Nanobody substitutions against a clostridial DUF370 protein

The target, a DUF370 domain-containing protein from Clostridia: MYLHIGNEMMVSLDELVMIIDMESSNYREATKEYLCYAAWDKRVVYVSDNTNNRSIIITKEKIFYSPISVDTLVKRAQM

The starting nanobody: QVQLQQSGGGLVQAGGSLRLSCAASGRTIKYNPLGWFRQAPGKEREFVGGIDPNVDTITYADSVRGRFTISRDDAKATVYLQMNSLKPEDTAVYYCATLDRIPRGGYAEYEEIWGQGTQVTVSS

Modelled complex:
Amino acid sequence: MYLHIGNEMMVSLDELVMIIDMESSNYREATKEYLCYAAWDKRVVYVSDNTNNRSIIITKEKIFYSPISVDTLVKRAQM
Amino acid sequence: QVQLQQSGGGLVQAGGSLRLSCAASGRTIKYNPLGWFRQAPGKEREFVGGIDPNVDTITYADSVRGRFTISRDDAKATVYLQMNSLKPEDTAVYYCATLDRIPRGGYAEYEEIWGQGTQVTVSS
């Protein structure tokens, strides 16, 4: 099973760890630090050239910054 | 292409302070992660701290937390490392680096761009 995350990119649901809503201010400081270190570990991919990202998709191997909202991603995963 | 020019550094007594500067040219780094690293003789390069605009956070290595502060002046396209309460073990060549976004046919990945390095020596 695969989830479309924008720009025709797909992630396996088996690899999916979590999805973060960038429009919410409720995710933890430790998570932000983890994402900072992950960027320097060459694990980050921008799904779009656009800097207006709405979600962060964490998988076992990579972290994706996506312009797709969490609400849309959740709906896609339920289909 | 972004280029990074470092300045500051030098010799200082233990307990003293220094401020390092990392100035970007070529284009804005307002939206790019920027990190400070250091390498002492015979040791691997280590992360000191960084600012990541994507998640609006500044992160520090445990060895410098509370003594070092990262700040940014967007008008000057410059990031600073303020180093206080310096110890002899802080002696190293300090590097700034940024993660520049490189388009890959509609998506983007990071490319590391490094400054030239500056020596900091803390005497006891």
């Amino acid at each position: 099973m695969y989830l479309h995350i924008g720009n025709e990119m797909m992630v396996s649901l088996d690899e999916l760890v979590m999805i973060i809503d960038m429009e919410s201010s409720n995710y933890r400081e430790a998570t932000k630090e983890y994402l900072c270190y992950a960027a320097w570990d060459k694990r980050v991919v921008y799904v779009s050239d656009n800097t207006n990202n709405r979600s962060i998709i964490i998988t076992k191997e990579k972290i994706f910054y996506s312009p797709i909202s969490v609400d849309t991603l959740v709906k896609r995963a339920q289909m | 292409q972004v280029q990074l020019q470092q300045s500051g550094g030098g010799l200082v007594q233990a307990g003293g302070s220094l401020r390092l500067s990392c100035a970007a040219s070529g284009r804005t780094i307002k939206y790019n992660p920027l990190g400070w690293f250091r390498q002492a003789p015979g040791k691997e390069r280590e992360f000191v701290g960084g600012i990541d605009p994507n998640v609006d956070t500044i992160t520090y290595a445990d060895s410098v937390r509370g003594r070092f502060t990262i700040s940014r002046d967007d008008a000057k396209a410059t990031v600073y490392l303020q180093m206080n309460s310096l110890k002899p073990e802080d002696t190293a060549v300090y590097y700034c680096a940024t993660l520049d976004r490189i388009p890959r046919g509609g998506y983007a990945e990071y490319e590391e761009i490094w400054g030239q390095g500056t020596q900091v020596t803390v005497s006891s």

Numbering is sequential along each chain, not by an antibody scheme, and residues belong to the binder unless marked as the target's. Structures and outcomes alike come from computation, with nothing measured in the laboratory.

The site combines a helical face of the target (E29 to W40) with strand residues V44 to Y46 and Y65 and nearby loops. CDR2 and the framework lie along the helix, while F37, A97 and L99 surround target W40. CDR3 follows the strand, where A108 pairs backbone to backbone with target Y46. Each design modifies the incumbent, the best so far.

1. What does L99→F/E112→D do in CDR3? Result: The calculation disfavors it. F99 covers target A39 and W40 as leucine did, and D112 gains a salt bridge to target K42. However, R101 and Y107 lose packing on the target strand, perhaps because the larger ring displaces the loop.

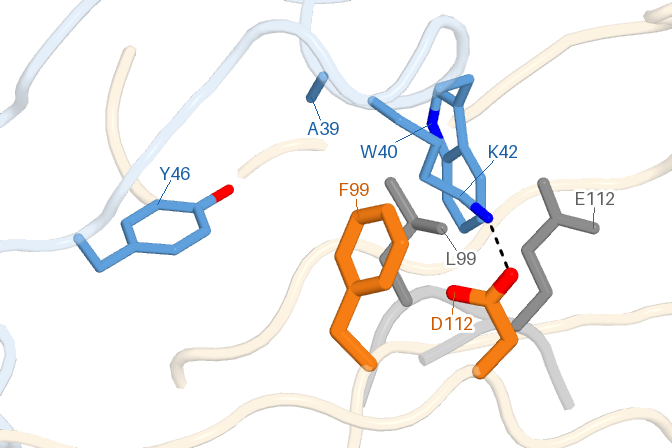
L99→F/E112→D near target A39, W40 and K42, with old side chains gray, new ones orange and target residues blue. The close-ups each come from a single predicted structure, whose polar contacts are dashed; some don't hold up in repeat predictions, and the text doesn't count them.

2. How does D52→N/D56→Q/R101→D fare across CDR2 and CDR3? Result: It is predicted to impair binding. N52 still rests on target C36 and Q56 makes no steady contact. The short, acidic D101 only grazes target Y46, where arginine packed, and T57 loses its hydrogen bond to target E29.

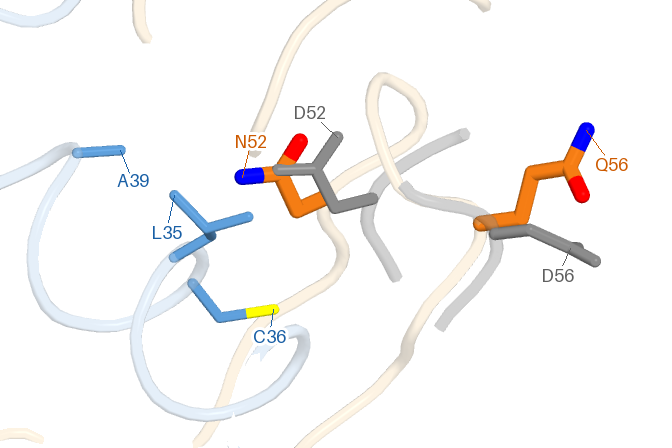
D52→N/D56→Q with target L35, C36 and A39.

3. What about D56→Y/R101→Y/E109→L, in the same loops? Result: By the model, it is less likely to bind. Y101 keeps target Y46, adds target D49 and hydrogen-bonds to the backbone of target S48, while Y56 and L109 touch little or nothing. These contacts do not explain the setback.

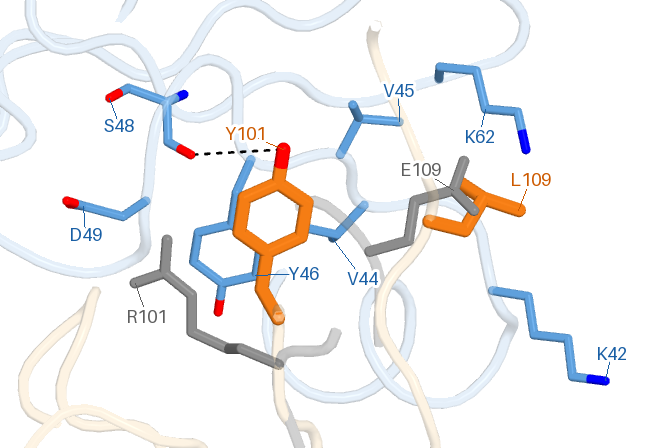
R101→Y/E109→L with target V45, Y46, S48 and D49.

4. What follows from P33→N/A108→Y, in CDR1 and CDR3? Result: Predicted binding is about the same, and the incumbent stays. Where proline only brushed target W40, N33 packs against it and hydrogen-bonds to target Y46. Y108 keeps the backbone pairing and reaches target S48 and D49. Lost packing between V55 and target L35, and between Y107 and target V47, may offset these gains.

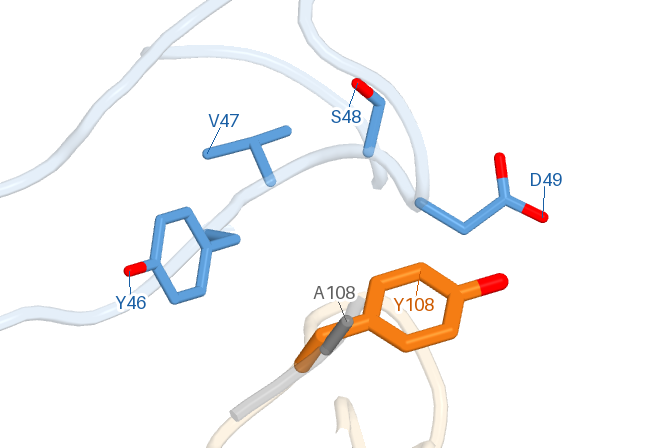
A108→Y with target Y46 through D49.

5. How does T57→V/Y107→G/A108→Y compare, in CDR2 and CDR3? Result: The calculation favors it, and it becomes the incumbent. V57 stays on target K32 but cannot keep threonine's hydrogen bond to target E29. G107 gives up tyrosine's packing on target M9, V45 and V47, while Y108 extends to target S48 and D49. Flexible glycine may help the neighboring ring settle, though no substitution is isolated.

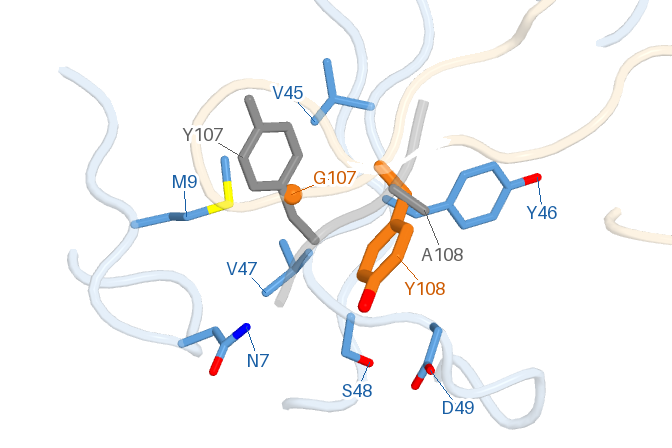
A108→Y/Y107→G with target M9 and V45 through D49.

6. What does P33→N/Y110→T do in CDR1 and CDR3? Result: It is predicted to improve binding, and both substitutions are carried forward. N33 again packs on target W40 and hydrogen-bonds to target Y46. T110 still packs on target Y46, but drops tyrosine's hydrogen bond to it and the contacts with target A39 and V44. A smaller residue here may let N33 take over as the hydrogen-bond partner.

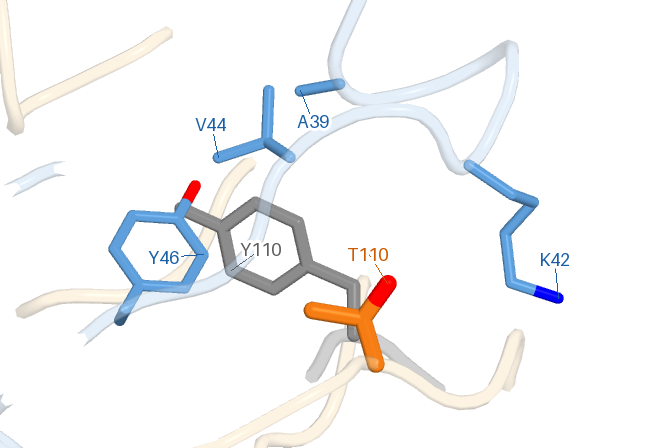
Y110→T with target A39, V44 and Y46.

7. What happens with P53→E/L99→V/Y108→S, in CDR2 and CDR3? Result: The model makes it much less likely to bind. V99 keeps target W40 but no longer reaches target A39. S108 retains the backbone pairing without covering target S48 and D49, and E53 finds no steady partner. Shrinking two packing side chains plausibly leaves gaps.

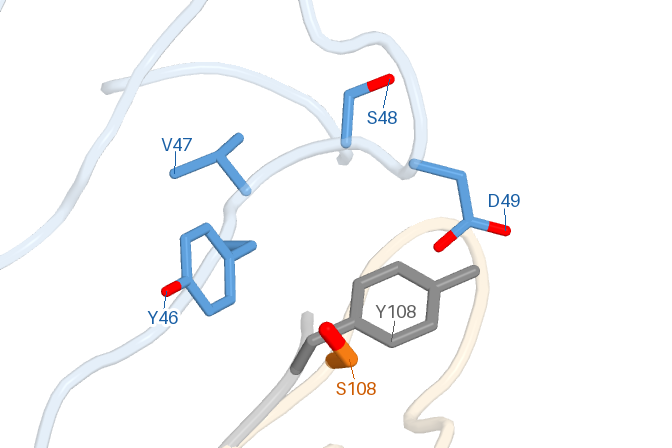
Y108→S with target Y46 through D49.

8. And N33→M/L99→I, in CDR1 and CDR3? Result: The calculation strongly disfavors it. M33 touches target C36, A39 and W40 but forfeits the hydrogen bond to target Y46. I99 has the same partners as leucine, although branching nearer the backbone may make it fit differently. Broader hydrophobic contact apparently does not compensate.

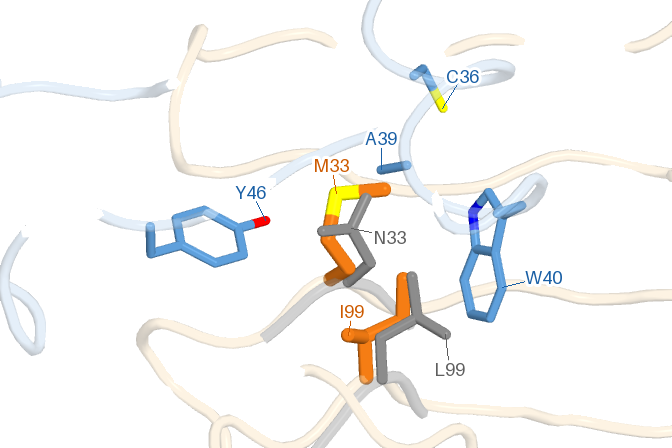
N33→M/L99→I with target C36, A39, W40 and Y46.

9. Where does Y31→N/T110→S, in CDR1 and CDR3, leave things? Result: Predicted binding is essentially unchanged, so the incumbent stands. N31 keeps target T51 but loses target N50, and S110 only skims target Y46, where threonine packed. A new salt bridge from E112 to target K42 may balance these small losses.

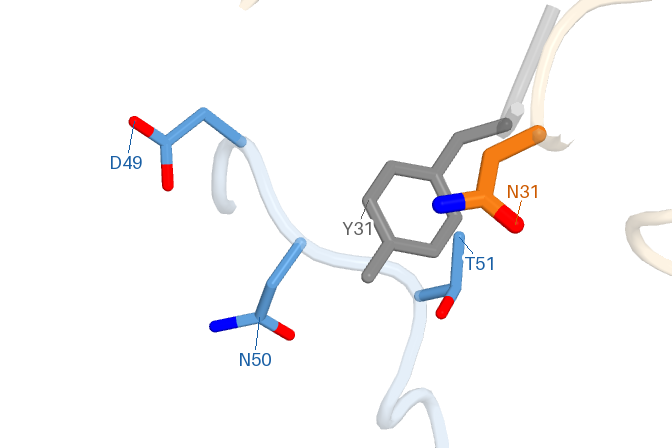
Y31→N with target D49, N50 and T51.

10. What does L34→A/V55→D/Y108→W do across all three CDRs? Result: It is predicted to impair binding. A34 remains marginal at target W40, and W108 keeps tyrosine's contacts while adding packing on target Y46. D55 abandons valine's packing on target K32 and Y65, and neighboring CDR2 contacts disappear. A carboxylate probably suits that nonpolar contact poorly.

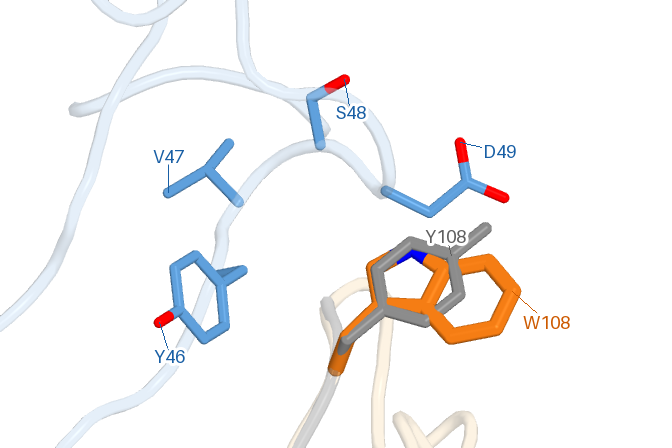
Y108→W with target Y46 through D49.

11. How does P53→D/V55→L/G105→L fare in CDR2 and CDR3? Result: It is disfavored by the calculation. L55 keeps target Y65 but trades target K32 for L35, while D53 and L105 make no steady contact. D52 and T59 lose packing on the target helix, suggesting that a longer residue at 55, or the missing proline, unsettles CDR2.

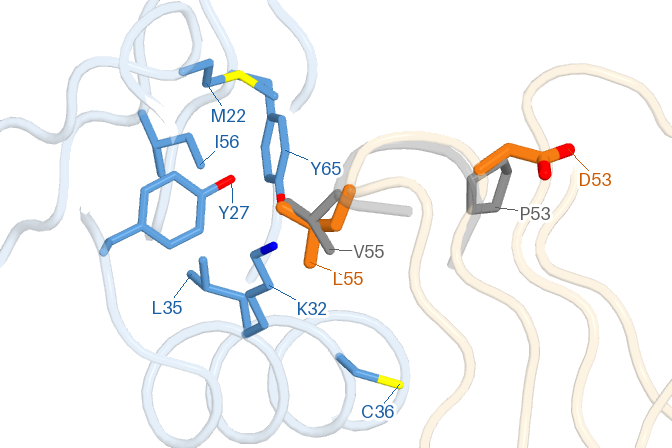
V55→L/P53→D with target K32, L35, C36 and Y65.

12. What about Y31→L/V55→D/R101→Q, one substitution per CDR? Result: By the model, it is far less likely to bind. The pose shifts, and D55 leaves target K32 and Y65 for a salt bridge with target R28. L31 loses target N50 and T51. Q101 lacks arginine's packing on target Y46 and D49 and its hydrogen bonds to the backbone of target S48 and N50. The new ion pair seems a poor exchange.

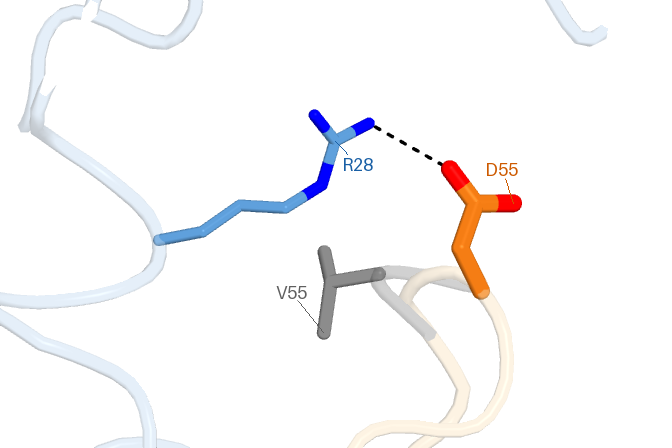
V55→D with target R28, the old binder laid onto the new pose.

13. What follows from N32→Y/N54→T, in CDR1 and CDR2? Result: The model makes it more likely to bind, and it becomes the incumbent. Position 32 has no steady target contact before or after, T54 packs on target Y46 and Y65 as asparagine did, and Y31 loses target N50. The contacts leave the gain unexplained, though threonine's methyl may suit those two rings.

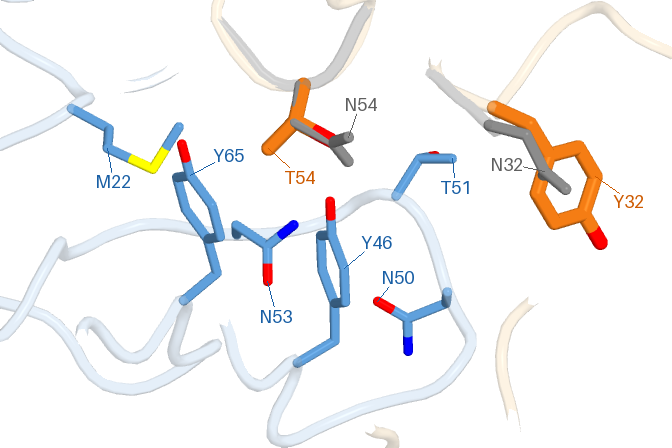
N54→T/N32→Y with target Y46, N50, T51 and Y65.

14. How does Y31→E/V55→T/T110→N compare, again spanning the CDRs? Result: It is predicted to impair binding. E31 slips from target T51, and T55, valine-shaped but polar, keeps target Y65 while losing target K32. N110 adds hydrogen bonds to target Y46 and the backbone of target A39, but N33 and T54 lose their hold on target Y46. N110 may compete with them for that tyrosine.

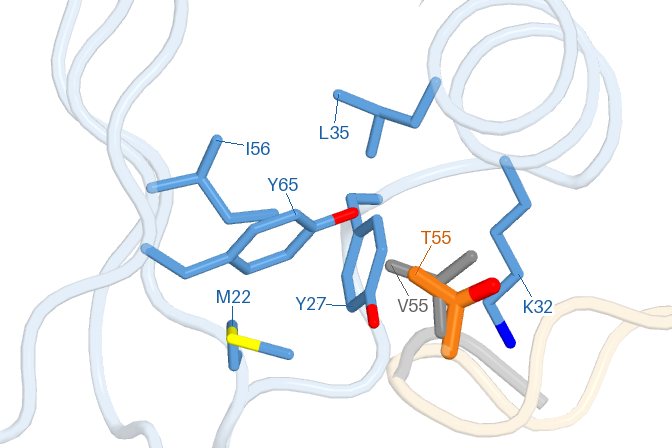
V55→T with target K32, L35 and Y65.

15. What does D52→M/D56→Y/A97→I do in CDR2 and CDR3? Result: It is heavily disfavored by the calculation. M52 spreads beyond target C36 to L35, A39 and Y65, I97 stays on target W40, and Y56 has no steady partner. N33 loses target W40 and Y46, and T54 also loses target Y46, so the added bulk may crowd out these neighbors.

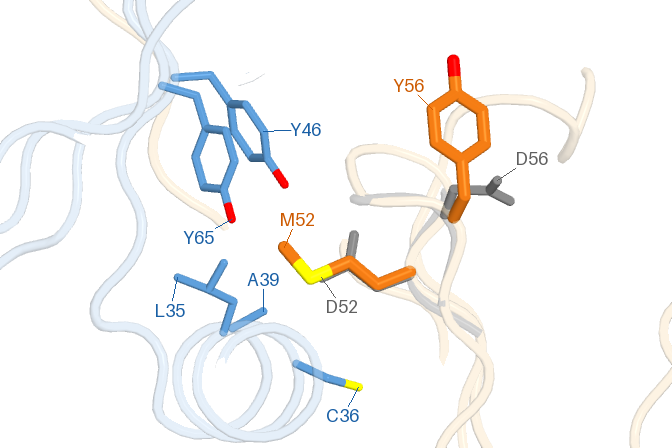
D52→M/D56→Y with target L35, C36, A39 and Y65.

16. And Y31→Q/E112→L, in CDR1 and CDR3? Result: The calculation finds little difference, and neither substitution is kept. Q31 packs on target T51 as tyrosine did. L112 retains target W40 but loses target K42, while framework R65 gains a salt bridge to target E33. Both substituted positions appear to have some latitude.

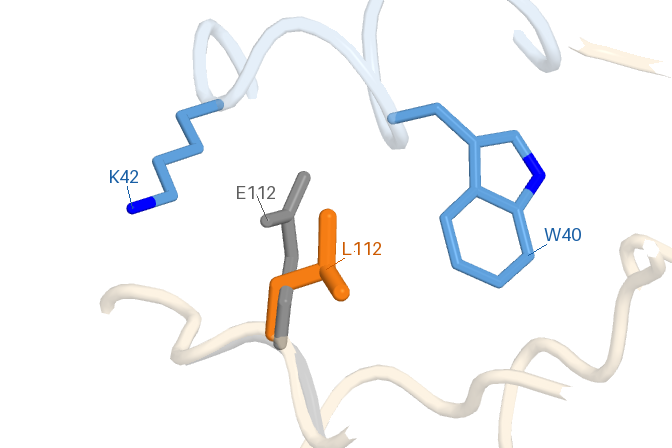
E112→L with target W40 and K42.

17. What happens with D52→R/G107→T, in CDR2 and CDR3? Result: It is predicted to impair binding severely. The model cannot place the binder reliably, so no new contacts can be read. A long cation may not fit where aspartate met target C36, or threonine may restrict the backbone at 107, where glycine only brushed the target.

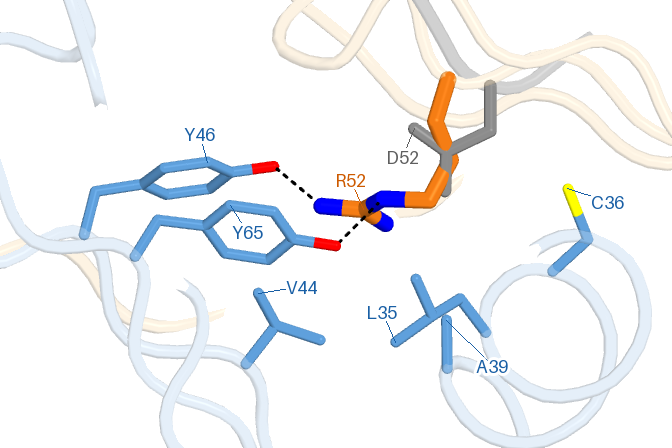
D52→R with target L35, C36, A39 and Y46.

18. How does D56→Q/T110→R fare in CDR2 and CDR3? Result: It is much less likely to bind, by the model. Q56, like aspartate, only grazes target K32. R110 leaves target Y46 to pack on target W40 and K42 and hydrogen-bond to the backbone of target A39 and W40. N33 and T54 lose target Y46 and E112 loses target K42, suggesting that the arginine disrupts more than it adds.

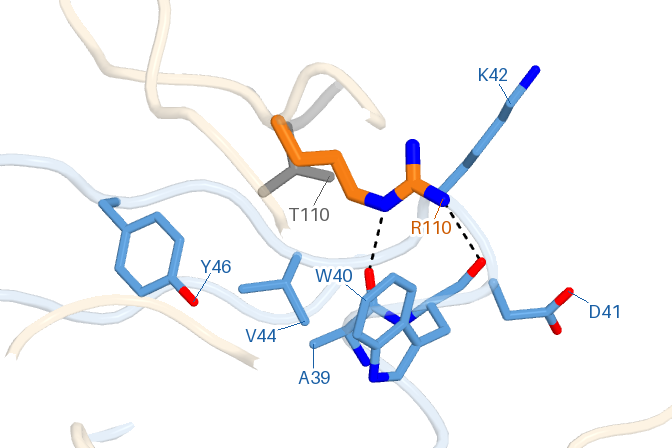
D56→Q is not drawn in this view of T110→R with target A39, W40, K42 and Y46.

The best overall is design 13, carrying N32→Y/P33→N/N54→T/T57→V/Y107→G/A108→Y/Y110→T. The calculation strongly favors it over the start and models its interface with confidence.

Its sequence: QVQLQQSGGGLVQAGGSLRLSCAASGRTIKYYNLGWFRQAPGKEREFVGGIDPTVDVITYADSVRGRFTISRDDAKATVYLQMNSLKPEDTAVYYCATLDRIPRGGGYETEEIWGQGTQVTVSS

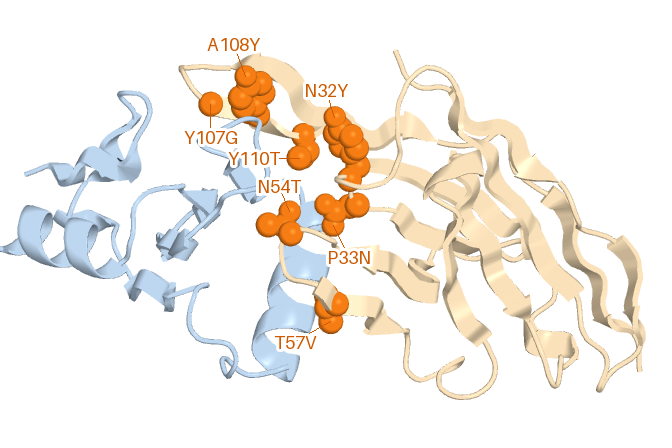
The final complex, with the target pale blue, the binder pale orange and side chains that differ from the start as orange spheres.

What does this target want? Substitutions always came in groups, so preferences at single positions are inferences. The predictions favor a close fit around target W40 and Y46. Target W40 is enclosed by aromatic F37, small A97 and L99, where phenylalanine, valine and isoleucine all appear only in disfavored designs. Target Y46 takes a hydrogen bond from N33, packing from T54, R101 and a small hydroxyl-bearing residue at 110, and backbone pairing from 108, preferably a tyrosine preceded by glycine.

Along the target helix, the predictions favor compact D52 against target C36, nonpolar valines at 55 and 57 against target K32, T59 on target E33 and F47 on target Y37. Positions 31 and 112 allow some variation. The calculations argue against bulk at 52, polarity or extra length at 55, acids replacing P53, arginine at 110, and new contacts made at the expense of those around target Y46.